# Antibody Fv variants against a BrnT family toxin

The target, a BrnT family toxin: MTEDLQLLFASVRDFEWDPKKRATNLRIHGIDFEDARGILDGHTFIRRSDRNDEVRYQIFGYIDGREVAVACAIRGTVCRFISVRRAREDERQKYYNRFKGLPEEGED

The starting antibody Fv: VH: QVQLQESGPGLVKPSQTLSLTCSFSGFSFSKLFMNIGWIRQPSGKGLEWLAYISLNDIKYYNPSLKSRLTISKDTSKNQVSLKITSVTAADTAVYFCARRYNFSLDYWGQGTLVTVSS VL: DIQMTQSTSSLSASVGDRVTITCRASQRIHNFLAWYQQKPGKAVKLLIYYADKLQSGVPSRFSGSGSGTDYTLTISSLQQEDFATYFCQQYLSLRTTFGQGTKLEIK

Backbone model:
Amino acid sequence: MTEDLQLLFASVRDFEWDPKKRATNLRIHGIDFEDARGILDGHTFIRRSDRNDEVRYQIFGYIDGREVAVACAIRGTVCRFISVRRAREDERQKYYNRFKGLPEEGED
Amino acid sequence: QVQLQESGPGLVKPSQTLSLTCSFSGFSFSKLFMNIGWIRQPSGKGLEWLAYISLNDIKYYNPSLKSRLTISKDTSKNQVSLKITSVTAADTAVYFCARRYNFSLDYWGQGTLVTVSS
Amino acid sequence: DIQMTQSTSSLSASVGDRVTITCRASQRIHNFLAWYQQKPGKAVKLLIYYADKLQSGVPSRFSGSGSGTDYTLTISSLQQEDFATYFCQQYLSLRTTFGQGTKLEIK
Repeated sequence: MTEDLQLLFASVRDFEWDPKKRATNLRIHGIDFEDARGILDGHTFIRRSDRNDEVRYQIFGYIDGREVAVACAIRGTVCRFISVRRAREDERQKYYNRFKGLPEEGED
Repeated sequence: QVQLQESGPGLVKPSQTLSLTCSFSGFSFSKLFMNIGWIRQPSGKGLEWLAYISLNDIKYYNPSLKSRLTISKDTSKNQVSLKITSVTAADTAVYFCARRYNFSLDYWGQGTLVTVSS
Repeated sequence: DIQMTQSTSSLSASVGDRVTITCRASQRIHNFLAWYQQKPGKAVKLLIYYADKLQSGVPSRFSGSGSGTDYTLTISSLQQEDFATYFCQQYLSLRTTFGQGTKLEIK
């Protein structure tokens, strides 16, 4: 459930990534993983997105004037970034629609 | 019963480091989407955001001031601190701490005036 | 940066008047807008969040409206305690910015 994912990500204490993927992501998408560390303190929409038997997640948020999608995995209290890209138009619409009526969702 | 209170030096000489402390009660860093931040207001001017610190010790700084700012927290004391190095007269302002909860600033302190003067 | 503009710096009104304060963003902010009340020597008070949601404990005479780039705060029947400066804030970005403020003076 979405609330379980919010609790899972509330336990994150640090971030990590493969340095090669950081370099590739910056070259291809123009977004540095280091700049995306703040995504969890902004308005986020999180969904599960498994790949090849690995539990993965997508975090949708707003970084440096852009709606972004972060692909990541959780290792204990560490969030491992796999990629960060611009959100597609359909994803941006879902992102903003998700927050109608906020901030009430996080109070319970 | 949420309360925040700023404390600071009142008067600071140019080029020195300004140190501020926010003491808070009625909540802790235990909820999703919660940050403590600092905002300042120079006399007769608007509000300027300076920094936030998160539950996960992730720190956000206003880029125009980033090289001079350090934010930190001591969760055992319910305190958040801000340091501003190399101050000038432009840093004279009322300094507020505030809680960001669900992304708006729902509780603020009363503010503390800091004057930078020789 | 997202610039927030409150074109009116001060406004005079009488107790009982309907008062409207406006705020414009330099780009769409998707209702991530808050309104604050500031009185000298007092803690700043959150009135409205997400453009039109009333904060707990705030009198119902306060309301917010707007979308896109244009937002308003309305006080339906002005009271003496409403003499204050009112700020809008965008919080779409973590690099949050504020309007310059509108001082409401009781005539």

Residues are numbered sequentially along each chain; antibody residues are marked heavy or light, and all others belong to the target. In the starting complex, heavy CDR-H1 and CDR-H2 lay against residues from Gln6 to Phe15, both chains converged on Asp41 and His43, and the light chain covered Tyr62 and the helical residues Tyr96, Phe99 and Lys100. All structures and outcomes described here were computed, not measured.

## The CDR3 loops and CDR-H2

The first mutant placed phenylalanine in place of light Leu92, a CDR-L3 residue that lay against Tyr62 and Tyr96. It ranked far lower than the starting design, which remained the running best. No reliable pose emerged, but a rigid ring may have been too bulky beside the two tyrosines.

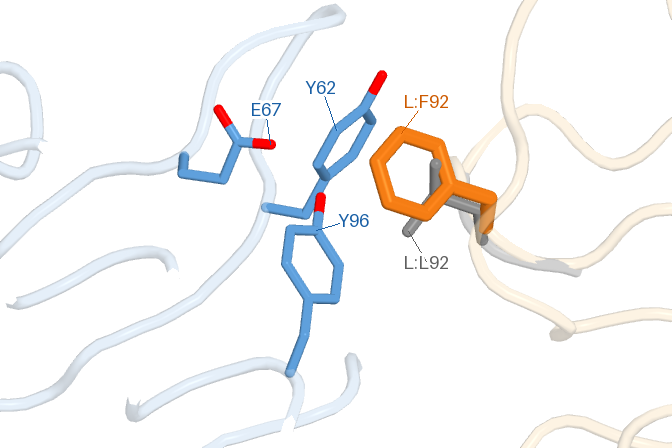
Phenylalanine (orange) in place of light Leu92 (gray), overlaid on the earlier pose with target Tyr62, Glu67 and Tyr96 (blue). Throughout, dashed lines are the polar contacts of just the one model drawn; the description keeps to bonds found in a majority of the models.

In CDR-H3, glutamate in place of heavy Arg100 was paired with serine in place of heavy Tyr101. The original residues hydrogen-bonded to the backbones of Asp41 and Gly106, respectively. Predicted affinity decreased sharply, and the complex could not be modelled with confidence. A carboxylate near Asp41 may have been repelled, although the two effects were not separated.

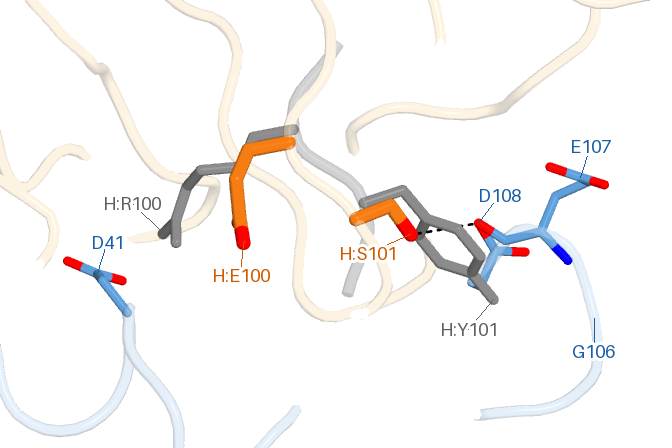
Glutamate and serine in place of heavy Arg100 and Tyr101, with target Asp41 and Gly106.

A CDR-H2 mutant carried lysine in place of heavy Ile58, which touched Phe15, and phenylalanine in place of heavy Tyr60, which touched Gly38 and hydrogen-bonded to Asp41. The pair was predicted to impair binding severely. The pose was uncertain; either the missing hydroxyl or the added charge could have been responsible.

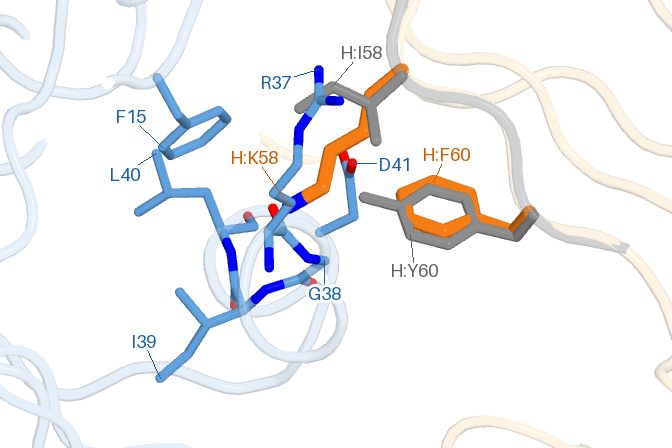
Lysine and phenylalanine in place of heavy Ile58 and Tyr60, overlaid on the earlier pose with target Phe15, Arg37, Gly38 and Asp41.

In the same loop, phenylalanine was tried in place of heavy Asn56, which rested against Arg13. This mutant ranked higher and became the running best. The ring reached Val12, Arg13, Phe15, Leu40 and Asp41, apparently covering a largely nonpolar patch that the small amide had left open.

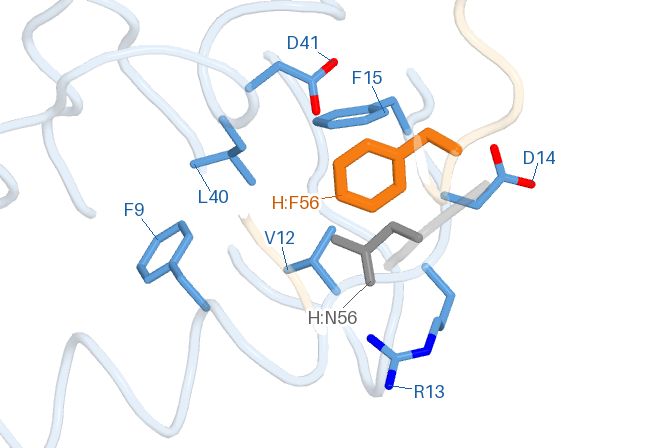
Phenylalanine in place of heavy Asn56, with target Val12, Arg13, Phe15, Leu40 and Asp41.

## CDR-H1, CDR-H2 and CDR-L3

Asparagine in place of heavy Ser30 altered a CDR-H1 residue that had a backbone hydrogen bond with Arg13. Predicted affinity was essentially unchanged, and the serine was retained. Asparagine made no lasting contact, while heavy Phe33 picked up Met1 and Thr44, perhaps offsetting the loss.

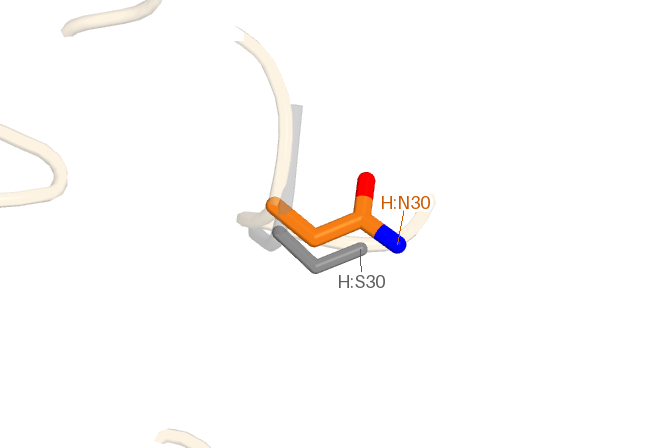
Asparagine in place of heavy Ser30, with the earlier antibody overlaid on the new pose.

Lysine in place of heavy Ile58, by now resting on Arg37, was next combined with isoleucine in place of light Leu92, still against Tyr62 and Tyr96. The mutant ranked far below the running best and gave no dependable pose. Lysine may have been repelled by Arg37, or the β-branched isoleucine may have fitted poorly beside the tyrosines.

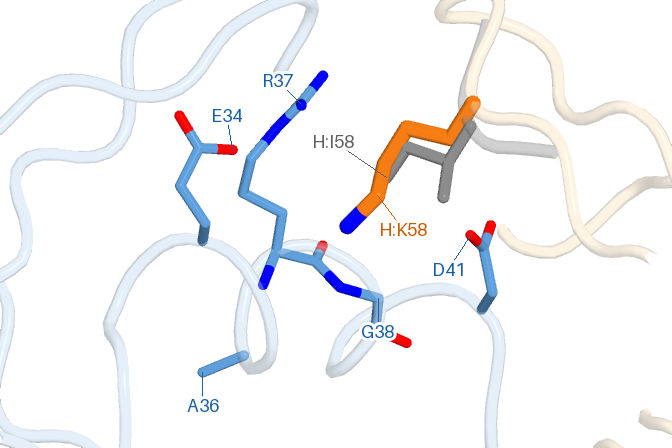
Lysine in place of heavy Ile58, overlaid on the earlier pose with target Glu34, Arg37 and Asp41.

Leucine was then introduced in place of heavy Asn35, a CDR-H1 residue that only grazed Asp41. Predicted affinity increased, and the mutation was carried forward. Leucine packed against Asp41, suggesting that filling space mattered more here than offering another polar group.

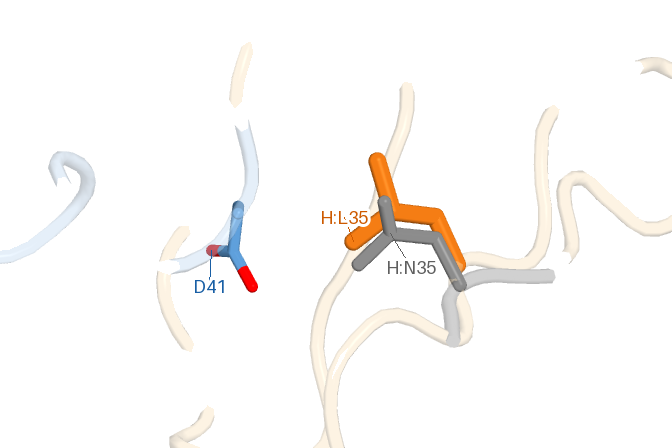
Leucine in place of heavy Asn35, with target Asp41.

Another mutant had tyrosine in place of heavy Phe56, which covered Val12, Arg13 and Phe15, and glutamate in place of heavy Tyr60, a hydrogen-bond partner of Asp41. Its predicted affinity was far lower. The new tyrosine kept only Val12, and the glutamate had no stable contact. An acid beside Asp41 was probably unfavorable, and a hydroxyl on the nonpolar patch may have added to the cost.

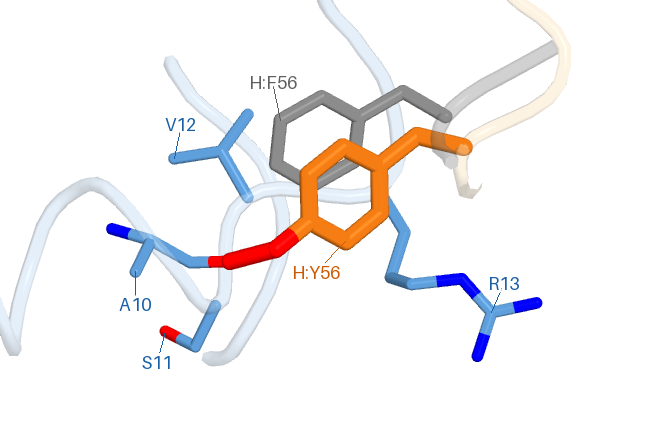
Tyrosine in place of heavy Phe56, with target Val12 and Arg13 and the earlier antibody overlaid on the new pose.

## Loops around target Asp41, His43 and Tyr96

Serine in place of heavy Asp106, a CDR-H3 residue without a regular partner, accompanied glutamine in place of light Phe32, a CDR-L1 residue touching His43, Tyr96 and Phe99. This mutant ranked lower and was set aside. The serine hydrogen-bonded to Glu105, which also gained a salt bridge with heavy Arg99 and contact with heavy Tyr101. Glutamine, however, made only a hydrogen bond to His43, so lost aromatic packing probably outweighed the polar gains.

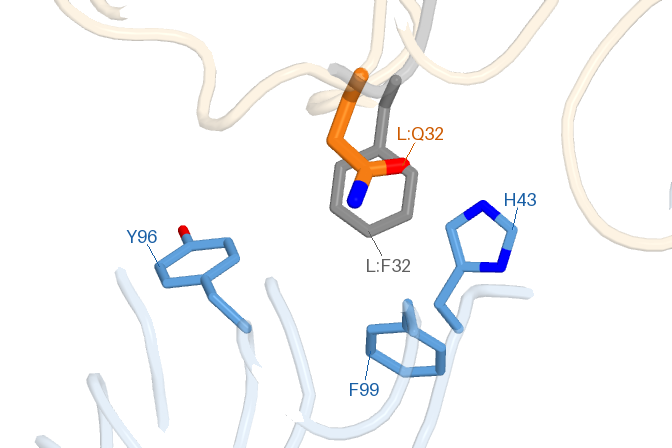
Glutamine in place of light Phe32, with target His43, Tyr96 and Phe99.

Glycine in place of heavy Phe33, which brushed Leu40 from CDR-H1, came with histidine in place of light Tyr91, which lay against His43 from CDR-L3. Together they were predicted to improve binding greatly, and both entered the running best. Glycine made only marginal contact with Leu40 and Asp41, and histidine formed a backbone hydrogen bond with His43. Heavy Arg100 also bonded to His43, heavy Leu32 reached Phe9, and heavy Phe103 traded Gly42 for Phe99, while light Leu92 lost Tyr96. Smaller side chains may have let the loops settle around His43, but neither mutation was tested alone.

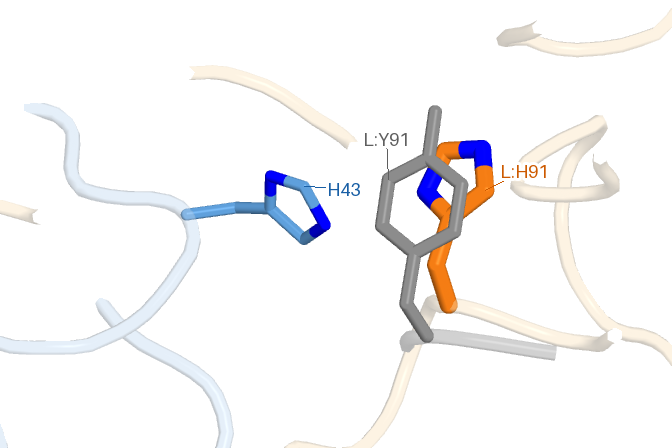
Histidine in place of light Tyr91, with target His43.

Alanine in place of heavy Gly33, which skimmed Leu40 and Asp41, was tested with histidine in place of heavy Leu55, a CDR-H2 residue lacking persistent contact. The ranking hardly moved, and neither was kept. Alanine grazed Leu40, Asp41 and Gly42, histidine grazed Val12 and Arg13, and heavy Leu32 lost Ala10. Such faint new contacts probably contributed little.

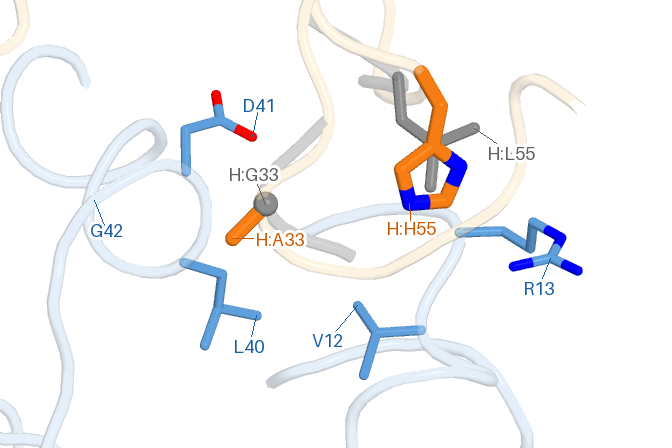
Alanine and histidine in place of heavy Gly33 and Leu55, with target Val12, Arg13, Leu40, Asp41 and Gly42.

Tyrosine in place of light Phe32 added a hydroxyl to the ring lying against His43, Tyr96 and Phe99. Predicted affinity decreased steeply. The ring kept His43 and Tyr96 but lost Phe99; heavy Arg100 lost its bond to His43, and light Ser93 left Tyr62. Together with the glutamine mutant, this suggested a snug site with little tolerance for polar groups.

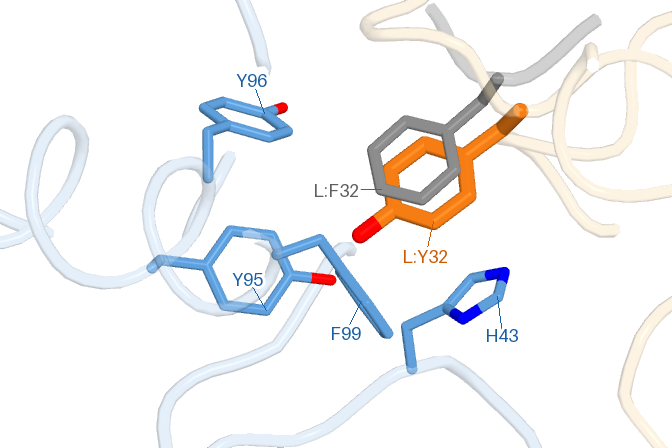
Tyrosine in place of light Phe32, with target His43, Tyr95, Tyr96 and Phe99.

Asparagine in place of light His30, which touched Tyr96 from CDR-L1, was paired with leucine in place of light Arg95, a CDR-L3 residue with no consistent contact. The mutant ranked level with the running best, which was retained. Asparagine still met Tyr96 and leucine found no partner, which likely explained the neutral result.

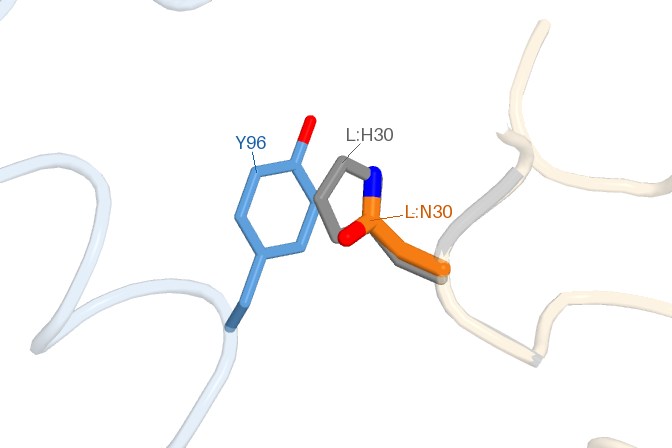
Asparagine in place of light His30, with target Tyr96.

## The heavy-chain loops and the target helices

Asparagine in place of heavy Ile58, which lay on Arg37, was combined with tyrosine in place of heavy Arg100, which hydrogen-bonded to His43 and the Asp41 backbone. Predicted affinity stayed about the same, and neither mutation was adopted. Asparagine bonded to Asp41 and the Arg37 backbone, while tyrosine bonded to and packed against His43. Light Gln27 gained a bond to Tyr62, but packing was lost elsewhere, including that of heavy Leu35 on Asp41. Gains and losses appeared to cancel.

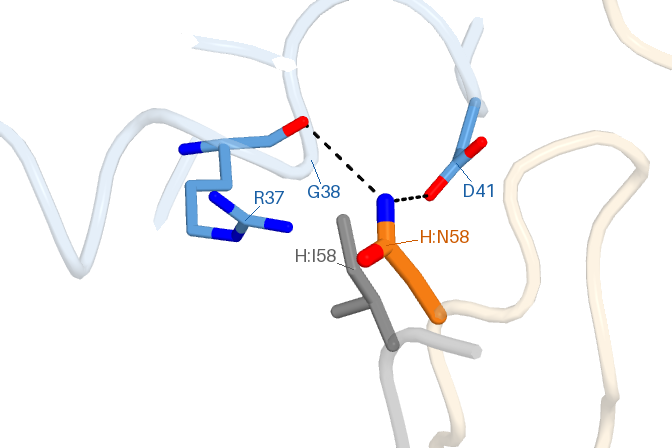
Asparagine in place of heavy Ile58, with target Arg37, Gly38 and Asp41.

In CDR-H1, aspartate in place of heavy Ser30, by then without a stable contact, accompanied isoleucine in place of heavy Leu32, which touched Phe9, Ala10 and Leu40. Predicted affinity was higher, and both were kept. Aspartate made a backbone hydrogen bond with Arg13, and isoleucine retained Ala10 and Leu40 but not Phe9. Heavy Leu55 also met Arg13, while light Leu94 lost Gly42. A negative charge near Arg13 may have helped, although its effect was not separated from that of isoleucine.

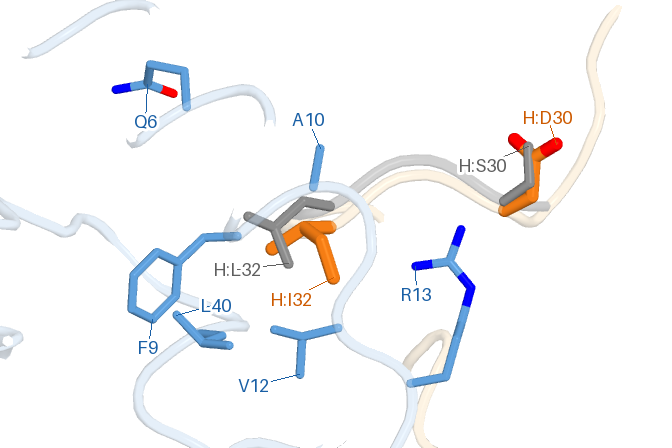
Aspartate and isoleucine in place of heavy Ser30 and Leu32, with target Phe9, Ala10, Arg13 and Leu40.

## The whole interface

The best design overall: VH: QVQLQESGPGLVKPSQTLSLTCSFSGFSFDKIGMLIGWIRQPSGKGLEWLAYISLFDIKYYNPSLKSRLTISKDTSKNQVSLKITSVTAADTAVYFCARRYNFSLDYWGQGTLVTVSS VL: DIQMTQSTSSLSASVGDRVTITCRASQRIHNFLAWYQQKPGKAVKLLIYYADKLQSGVPSRFSGSGSGTDYTLTISSLQQEDFATYFCQQHLSLRTTFGQGTKLEIK

It carried heavy Asp30, Ile32, Gly33, Leu35 and Phe56 together with light His91. It ranked far higher than the start, and its interface was predicted with confidence.

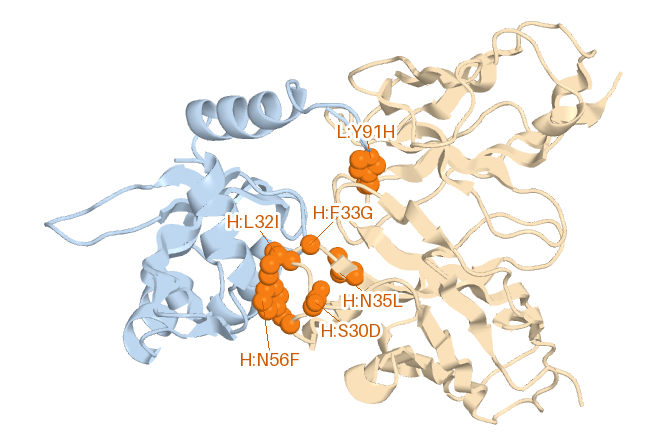
The final complex, with the target pale blue, the antibody pale orange and side chains that differ from the start as orange spheres.

The predictions favored a hydrogen-bonded center flanked by nonpolar packing. At the center, Asp41 took hydrogen bonds from the hydroxyl-bearing heavy Ser54 and Tyr60, with heavy Leu35 and light Leu94 packed alongside. His43 was served by hydrogen-bonding residues at heavy 100 and light 91, the latter arriving with a small residue at heavy 33.

On the flanks, the models preferred phenylalanine at heavy 56 for the patch around Val12 and Phe15, and at light 32 for His43, Tyr96 and Phe99, supported by heavy Phe103. They also favored leucine at light 92, and aspartate at heavy 30 paired with isoleucine at heavy 32.

The clearest things to avoid were a hydroxyl on the light 32 ring and phenylalanine at light 92. Glutamate at heavy 60 or 100, lysine at heavy 58 and removal of the heavy Tyr60 hydroxyl also accompanied much lower predicted affinity, although each was seen only alongside another mutation.